Side-chain substitutions in a minibinder against an actinomycete DUF3145 protein

The target is a DUF3145 domain-containing protein from Actinomycetes.

Target sequence: MRASNQFADAATGVVYVHASPAAVCPHVEWALSSTLQATANLKWTPQPAMPGQLRAVTNWVGPVGTGARLANALRSWSVLRFEITEDPSAGVDGQRFCHTPQLGLWHGAMSANGDTMVGEMRLRAMIPAGADDVGRRTGFGAGHRLG

Starting minibinder sequence: GPPEVLRLEPRFDQREDERTGRVEFELVIRVELEERGRRYEFRARGRAKSQEAQRRTLREIVEIIREIVRDQRDVREREFRLNDDVRLIARTLN

Folding the sequences together gives this model.
């Protein structure tokens, strides 16, 4: 007996690479290409929030469940900050996969308005506070721990 | 119930113009249903002003494909012109 009620469908989504060291960028492209079985040449631009790192955005099309496969392929590079979305399809909620070096990979269903059920601390780890805070807070080894 | 899919093989290629941000794409999805069911080829080509505009177009294309496959429609060969820059050709292979 074959797997009952298997329904494969095509899905759409987005890969956001919020921060990648330049040396890792070709590996990201390879992982995307391998998972999608298509060439993934991304437009890498500087990430202002993380000087010295690059960002990219690209659409994807694949079977339902491809968002998870993409996330698992990219998580091997623990230094990455990325977000992958899979749009809702018939009978399946959308999904959002997020990864940072500190938290690793996490995910949640996307609501109808695009909001993800993600805790505030995890959201803050996706993209650090603006770089303009760095100079004021770097004081003597520990900054605010002047007890 | 819904047809069982033996194989779904999408290929999505895109190229972004670095100067303008415009994107061109080709999407080919081949679908084979089990039990000697229908076999389809969906081929879309198009341009969009940005990846954001392309995203909406891709969602529309995939929805058309979903409908055809879900209903197991015999479309023989049908063209869907989503706009002046985007078209989808759907073909039943058997």
């Amino acid at each position: 007996m074959r797997a009952s009620n298997q329904f494969a469908d095509a899905a759409t989504g987005v890969v956001y690479v919020h921060a990648s060291p330049a040396a890792v960028c070709p590996h990201v492209e390879w992982a995307l290409s391998s998972t999608l079985q298509a060439t993934a040449n991304l437009k890498w631009t500087p990430q202002p929030a993380m000087p010295g790192q690059l960002r990219a955005v690209t659409n994807w099309v694949g079977p339902v469940g491809t968002g998870a496969r993409l996330a698992n392929a990219l998580r091997s590079w623990s230094v990455l900050r990325f977000e992958i979305t899979e749009d809702p399809s018939a009978g399946v909620d959308g999904q959002r996969f997020c990864h940072t070096p500190q938290l690793g990979l996490w995910h949640g269903a996307m609501s109808a308005n695009g909001d993800t059920m993600v805790g505030e601390m995890r959201l803050r780890a996706m993209i650090p506070a603006g770089a303009d805070d760095v100079g004021r807070r770097t004081g003597f080894g520990a900054g605010h721990r002047l007890g | 119930g819904p047809p069982e899919v033996l194989r779904l093989e999408p290929r999505f290629d895109q190229r972004e113009d670095e100067r303008t941000g415009r994107v061109e794409f080709e999407l080919v999805i081949r679908v084979e249903l089990e039990e000697r069911g229908r076999r389809y080829e969906f081929r879309a080509r198009g341009r969009a002003k940005s990846q954001e505009a392309q995203r909406r177009t891709l969602r529309e294309i995939v929805e058309i494909i979903r409908e055809i496959v879900r209903d197991q429609r015999d479309v023989r060969e049908r063209e869907f012109r989503l706009n002046d820059d985007v078209r989808l050709i759907a073909r039943t292979l058997n």

All structures and binding effects described here are predicted by computation, not measured in a laboratory.

1. The pair p.Glu4Arg + p.Val62Ile is predicted to be advantageous relative to the starting design. Binder residue 4, in a loop, gives up its faint contact with target Ser4 to Gln6. In the helix, Val62 rests against target Ala10 and Thr12, whereas the larger Ile62 only grazes these and Val61. Binder Arg66 gains a hydrogen bond to target Ser89, while Pro2 leaves target Phe7 and Gln54 loses its hydrogen bond to target Asn59. These mixed changes do not clearly explain the gain. Both substitutions are carried forward.

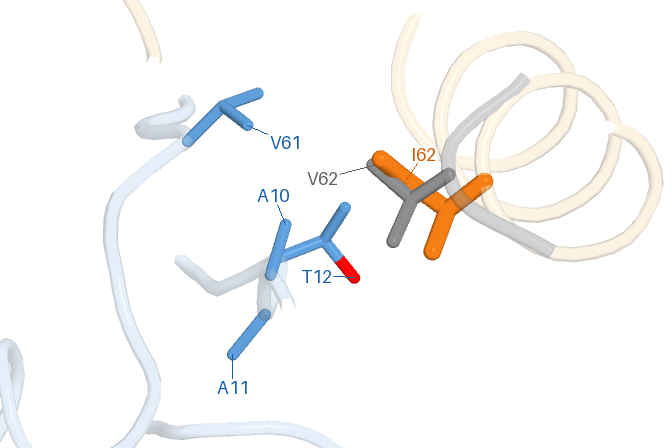
Binder p.Val62Ile near target Ala10, Ala11, Thr12 and Val61, with the old side chain gray, the new one orange and target residues blue. Each close-up shows one of several predicted models, with close polar atoms joined by dashes; a bond that most other predictions lack is treated as absent in the text.

2. Predicted affinity decreases sharply from the best design so far with p.Gln54Leu + p.Val69Ile. Both positions lie in the binder helix, where Gln54 only brushes target Asn59 and Val69 has no lasting contact. The variant cannot be placed reliably on the target, so the cause is unclear. Neither substitution is kept.

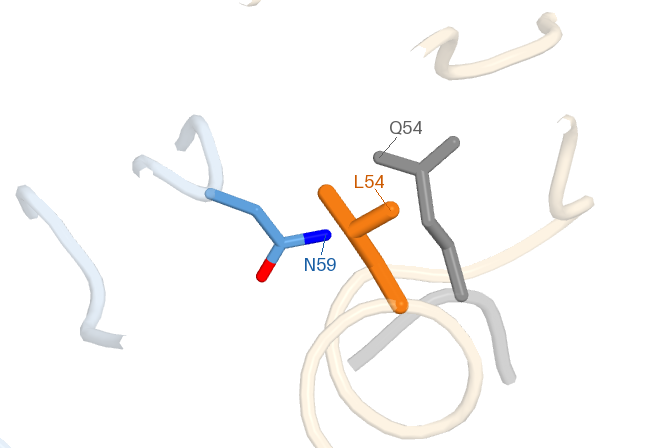
Binder p.Gln54Leu beside target Asn59, with the variant overlaid on the earlier pose.

3. With p.Glu18Asp + p.Gln54Leu + p.Thr57Ile + p.Glu77Arg, predicted affinity increases. The binder's loop residue 18 goes from a glancing contact with target Lys43 to a backbone hydrogen bond with it. Leu54 settles against target Asn59, and binder Gln51 gains contact with target Val57. Residues 57 and 77 of the binder stay clear of the target. A closer fit plausibly helps, though no single substitution can be credited. Leucine is evidently acceptable at 54, which suggests that Ile69 or the different context hurt design 2. All four substitutions enter the best design so far.

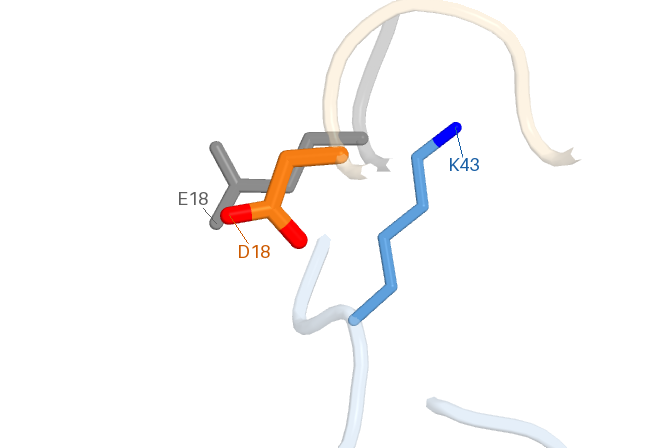
Binder p.Glu18Asp beside target Lys43.

4. The set p.Gln14Tyr + p.Gly21Trp + p.Gln51Trp + p.Leu54Asn is predicted to be severely damaging and is dropped. No dependable arrangement of the complex emerges. In the best design so far, binder Gln14 hydrogen-bonds to target Thr58 and the Asn59 backbone, Gln51 also hydrogen-bonds to Asn59, Leu54 leans on it, and Gly21 skims target Lys43. Glutamine's slender amide can both donate and accept hydrogen bonds, and bulky rings probably cannot reproduce that geometry.

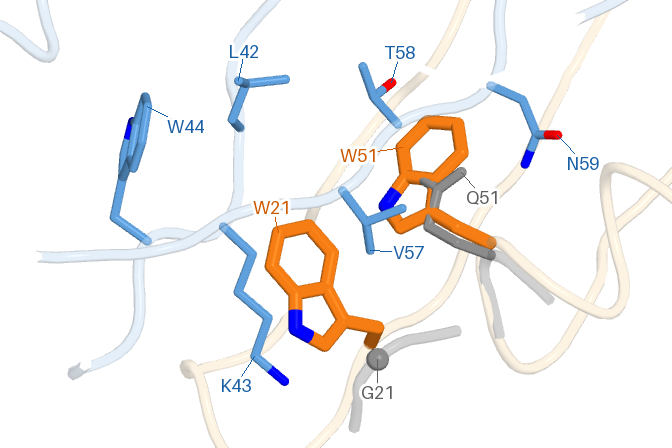
Binder p.Gln51Trp and p.Gly21Trp overlaid on the earlier pose, with target Leu42 to Trp44 and Val57 to Asn59.

5. A large decrease in predicted affinity follows p.Pro10Ile + p.Ala48Val + p.Leu54Gln + p.Ile57Thr, and the binder changes position on the target. Its first-strand Pro10 lies against target Gly62 and Pro63, and Leu54 against Asn59, but neither replacement holds a contact. Binder residues 48 and 57 make none before or after. Gln51 also loses its packing against target Thr58, and Arg66 against Ser89. The loss seems spread across the interface, and the set is discarded.

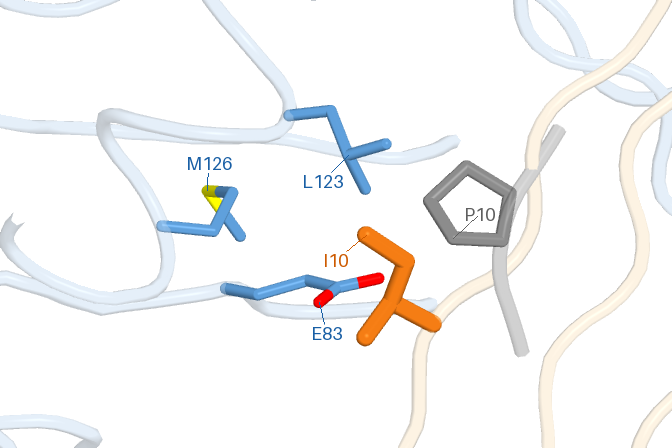
Binder p.Pro10Ile with target Glu83, Leu123 and Met126, the old binder overlaid on the new pose.

6. The combination p.Pro10Ile + p.Asp18Val + p.Leu54Gln + p.Arg66His is predicted to be damaging and is not retained. Here binder Ile10 reaches target Ala10 and Val61 as well as Gly62 and Pro63, so isoleucine can fit. Val18 touches target Lys43 without the hydrogen bond, and Gln54 scarcely meets Asn59. In the helix, His66 keeps the bond to the target Ala10 backbone and lies against Phe7 and Asp9, but loses arginine's salt bridge to Asp9 and its hold on Ser89. Histidine is shorter and usually uncharged, so weakened polar pairing is a plausible contributor.

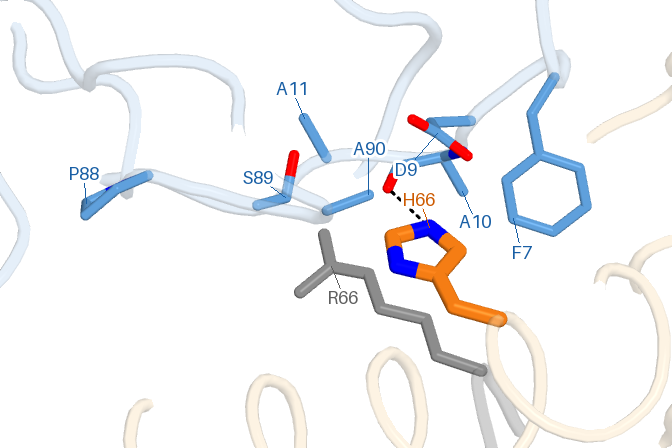
Binder p.Arg66His among target Phe7, Asp9 to Ala11 and Pro88 to Ala90.

7. Predicted affinity falls steeply with p.Val5Glu + p.Gln51Asn, and both are set aside. The binder's loop residue Val5 covers target Ala8, a small nonpolar contact that glutamate does not maintain. Asn51 keeps the hydrogen bond from its own backbone to target Asn59, but loses glutamine's other bonds to that residue and its contact with Val57 and Thr58. The same amide on a chain one carbon shorter apparently falls out of reach, although either substitution may drive the outcome.

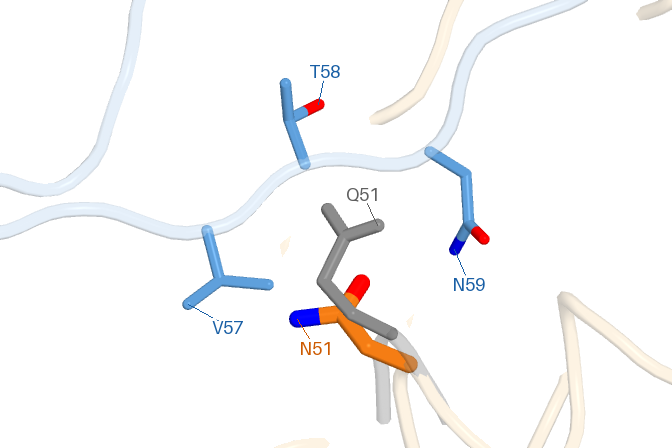
Binder p.Gln51Asn beside target Val57, Thr58 and Asn59.

8. The group p.Leu6Val + p.Ala53Ser + p.Gln72Gly + p.Leu93Arg is predicted to be tolerated, with essentially no change. These binder positions, in the first strand, the helix and two loops, have no persistent contact with the target before or after, which probably explains their latitude. The best design so far stands.

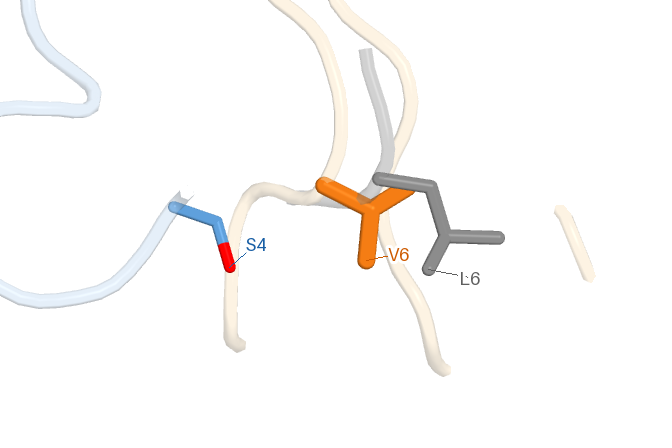
Binder p.Leu6Val with target Ser4.

9. Together, p.Leu8Glu + p.Glu16Gln + p.Leu58Gln + p.Arg66Phe are predicted to be highly damaging, and none is kept. The binder's placement becomes uncertain. Its original Leu8 lies along target Ala8 to Ala10, Glu16 against Lys43, and Leu58 over Asn59 and Val61. Glutamine at 58 brings a polar group to a partly nonpolar patch, and phenylalanine at 66 cannot form a salt bridge with target Asp9. Either could contribute.

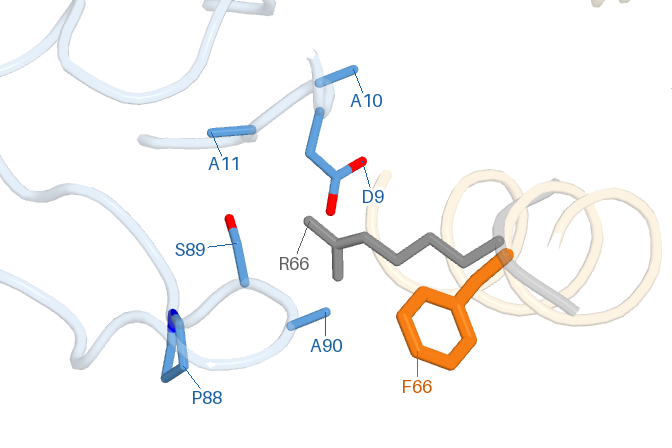
Binder p.Arg66Phe overlaid on the earlier pose, with target Asp9 to Ala11 and Pro88 to Ala90.

10. For p.Val5Asp + p.Pro10Ile, predicted affinity decreases greatly, and the pair is rejected. The complex has no trustworthy model. Aspartate replaces the binder's nonpolar contact with target Ala8 and may be repelled by nearby target Asp9. Isoleucine removes the rigid ring that meets target Gly62 and Pro63. Since Ile10 fits in design 6, the acidic residue at 5 is a reasonable but unproven suspect.

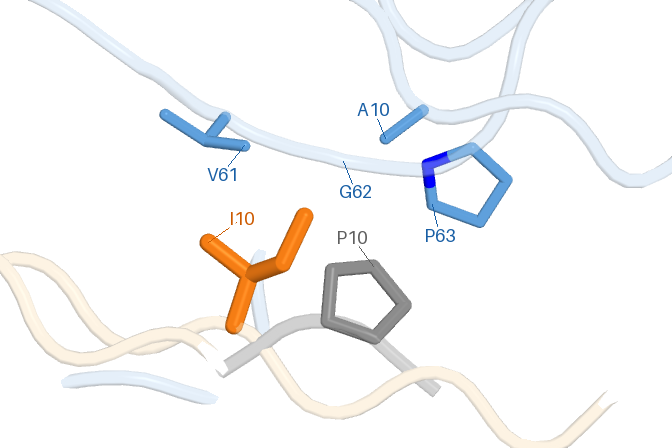
Binder p.Pro10Ile overlaid on the earlier pose, with target Ala10 and Val61 to Pro63.

11. The design with p.Val5His + p.Pro10Thr + p.Glu16Met + p.Leu54Ser shows a large predicted loss of affinity and is not pursued. Binder His5 meets target Gln6 instead of Ala8, Thr10 keeps Gly62 but loses Pro63, and Ser54 hardly reaches Asn59. Met16 still lies against target Lys43, but binder Asp18 loses its bond to that lysine. Binder Gln14 exchanges its bonds to Thr58 and the Asn59 backbone for another to Asn59. New contacts, from binder Gln51 to the target Val57 backbone and binder Arg59 to target Thr12, apparently do not compensate.

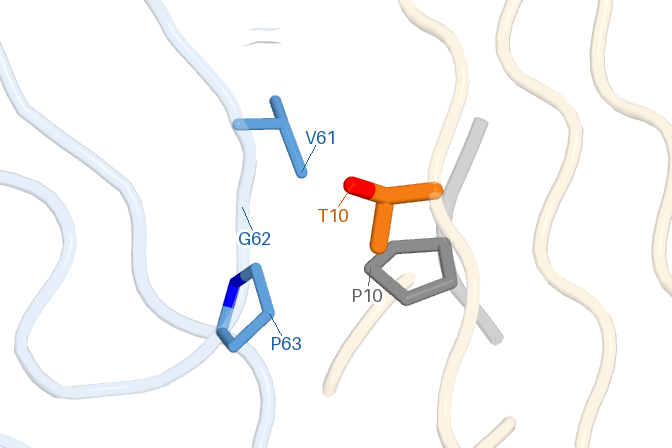
Binder p.Pro10Thr beside target Val61, Gly62 and Pro63.

12. The pair p.Leu8Glu + p.Glu16Phe is predicted to be tolerated, leaving the best design so far in place. The binder moves, and its Glu8 leaves target Ala8 to Ala10, only grazing Arg2. Phe16 rests on target Lys43, as glutamate does, although Asp18 loses its bond there. New contacts from binder Arg7, Glu9 and Pro10 to target Asp9, Pro63 and Ala10, respectively, may offset the losses. Glu8 alone is therefore unlikely to explain design 9.

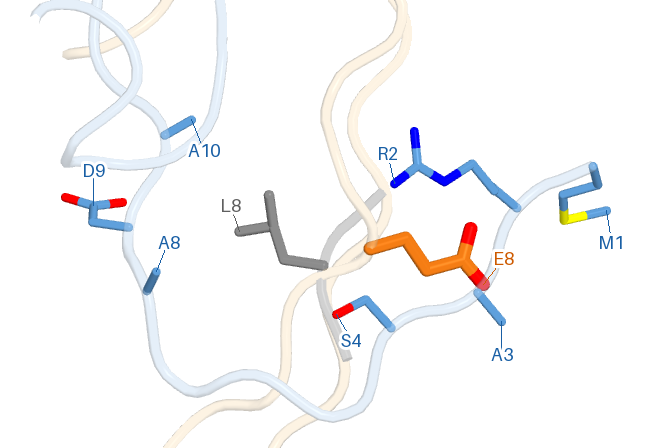
Binder p.Leu8Glu with target Met1 to Ser4 and Ala8 to Ala10.

13. Severe damage is predicted for p.Phe12Ala + p.Asp17Ala + p.Leu58His + p.Arg66Tyr, which are all discarded. No convincing binding mode is found. The binder's first-strand Phe12 spans target Asn59, Trp60 and Val61, a surface that alanine is too small to cover. Histidine makes position 58 more polar, and tyrosine removes the charge facing target Asp9. Binder Asp17 has no regular contact to lose. The individual effects cannot be separated.

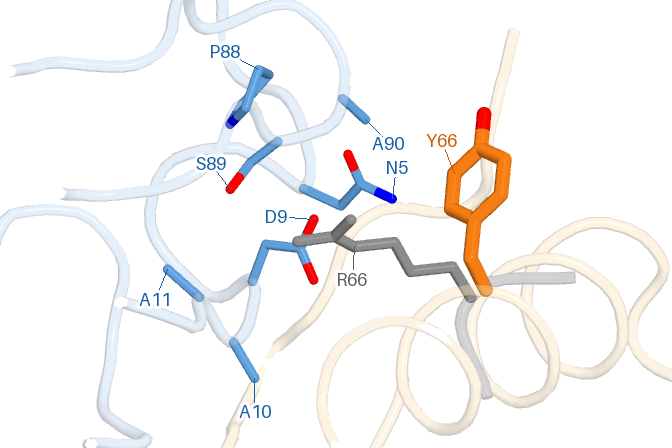
Binder p.Arg66Tyr overlaid on the earlier pose, with target Asn5, Asp9 to Ala11 and Pro88 to Ala90.

14. Predicted affinity decreases markedly with p.Asp17Ser + p.Leu58Met, so neither is adopted. Binder Ser17 picks up a faint contact with target Lys43. Met58 keeps target Val61 but trades Asn59 for Thr12, and binder Pro10 loses target Pro63. Methionine is nonpolar too, so leucine's branched shape may matter here, though an effect of Ser17 cannot be excluded.

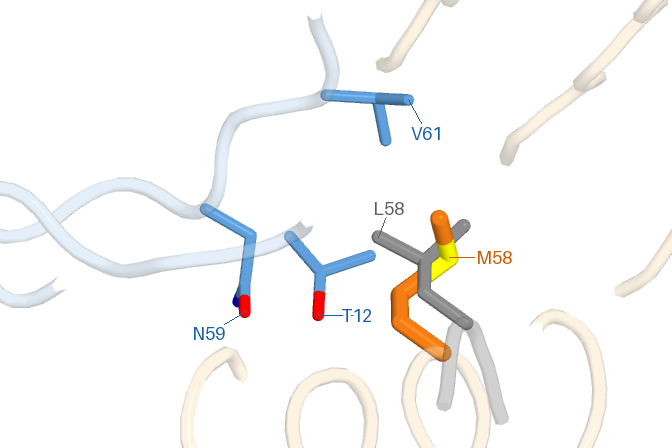
Binder p.Leu58Met among target Thr12, Asn59 and Val61.

15. The set p.Phe12Ile + p.Asp17Leu + p.Asp18Ile + p.Arg66Lys is predicted to be strongly damaging and is abandoned. The binder's position is unresolved. Isoleucine lacks the broad face that Phe12 presents to target Asn59 through Val61, and two nonpolar residues replace the aspartates near target Lys43. Lysine keeps the charge at binder position 66, but probably cannot engage target Asp9, Ala10 and Ser89 together as arginine's forked tip does.

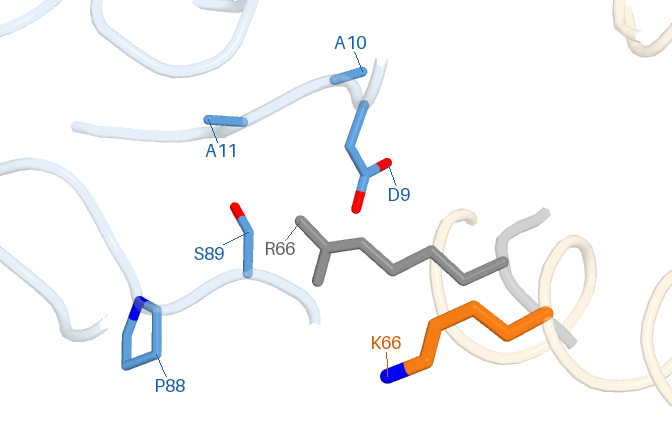
Binder p.Arg66Lys overlaid on the earlier pose, with target Asp9 to Ala11, Pro88 and Ser89.

16. With p.Val5Leu + p.Phe12Lys + p.Leu54Phe + p.Arg59Lys, predicted affinity drops sharply, and the set is not kept. Again no reliable complex results. The binder side chains facing target Ala8 and Asn59 grow at positions 5 and 54, and its salt bridge from Arg59 to target Asp87 would now depend on lysine. Lys12 brings a charge to the surface around target Trp60 and Val61, a likely but not isolated cause.

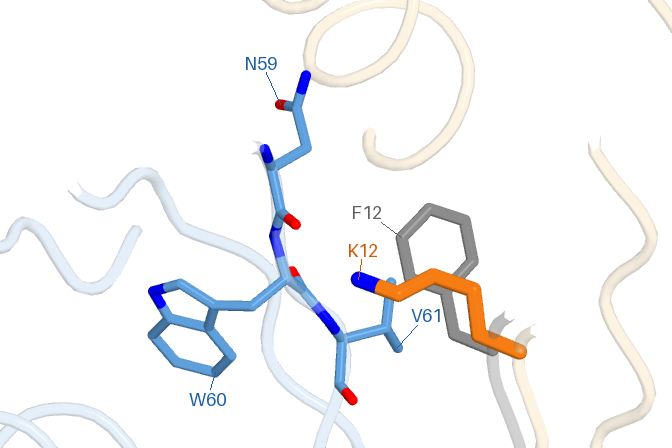
Binder p.Phe12Lys overlaid on the earlier pose, with target Asn59, Trp60 and Val61.

The best design overall is design 3, which carries p.Glu4Arg + p.Glu18Asp + p.Gln54Leu + p.Thr57Ile + p.Val62Ile + p.Glu77Arg. Its interface is modelled with confidence, and its predicted affinity is far above that of the starting design.

Final minibinder sequence: GPPRVLRLEPRFDQREDDRTGRVEFELVIRVELEERGRRYEFRARGRAKSQEALRRILREIIEIIREIVRDQRDVRRREFRLNDDVRLIARTLN

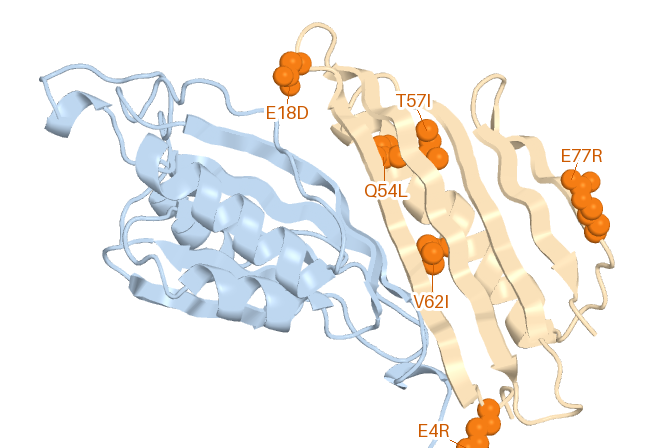
The whole final complex, with the target pale blue, the binder pale orange and side chains that differ from the start as orange spheres.

The predictions favor a binder that covers the target segment from Val57 to Pro63 with closely fitted side chains. Binder Phe12 supplies a broad aromatic face, Leu27, Leu54 and Leu58 add branched nonpolar contacts at target Asn59 and Val61, and Pro10 meets Gly62 and Pro63. Gln14 and Gln51 provide amides long enough to hydrogen-bond around target Thr58 and Asn59. Around this center, the favored design pairs binder Arg66 and Arg59 with target Asp9 and Asp87, sets nonpolar Val5 and Ile62 against target Ala8 and Thr12, and bonds the Asp18 backbone to target Lys43.

Binder positions 6, 53, 72 and 93 accept the changes tried, as do 8 and 16 in one pairing, but none of these brings a predicted gain. The predictions argue against acidic residues at 5, loss of the ring at 12, bulky or shortened replacements for Gln51, and exchanging Leu58 or Arg66, even for similar residues. Each of these cautions rests on substitutions made in combination.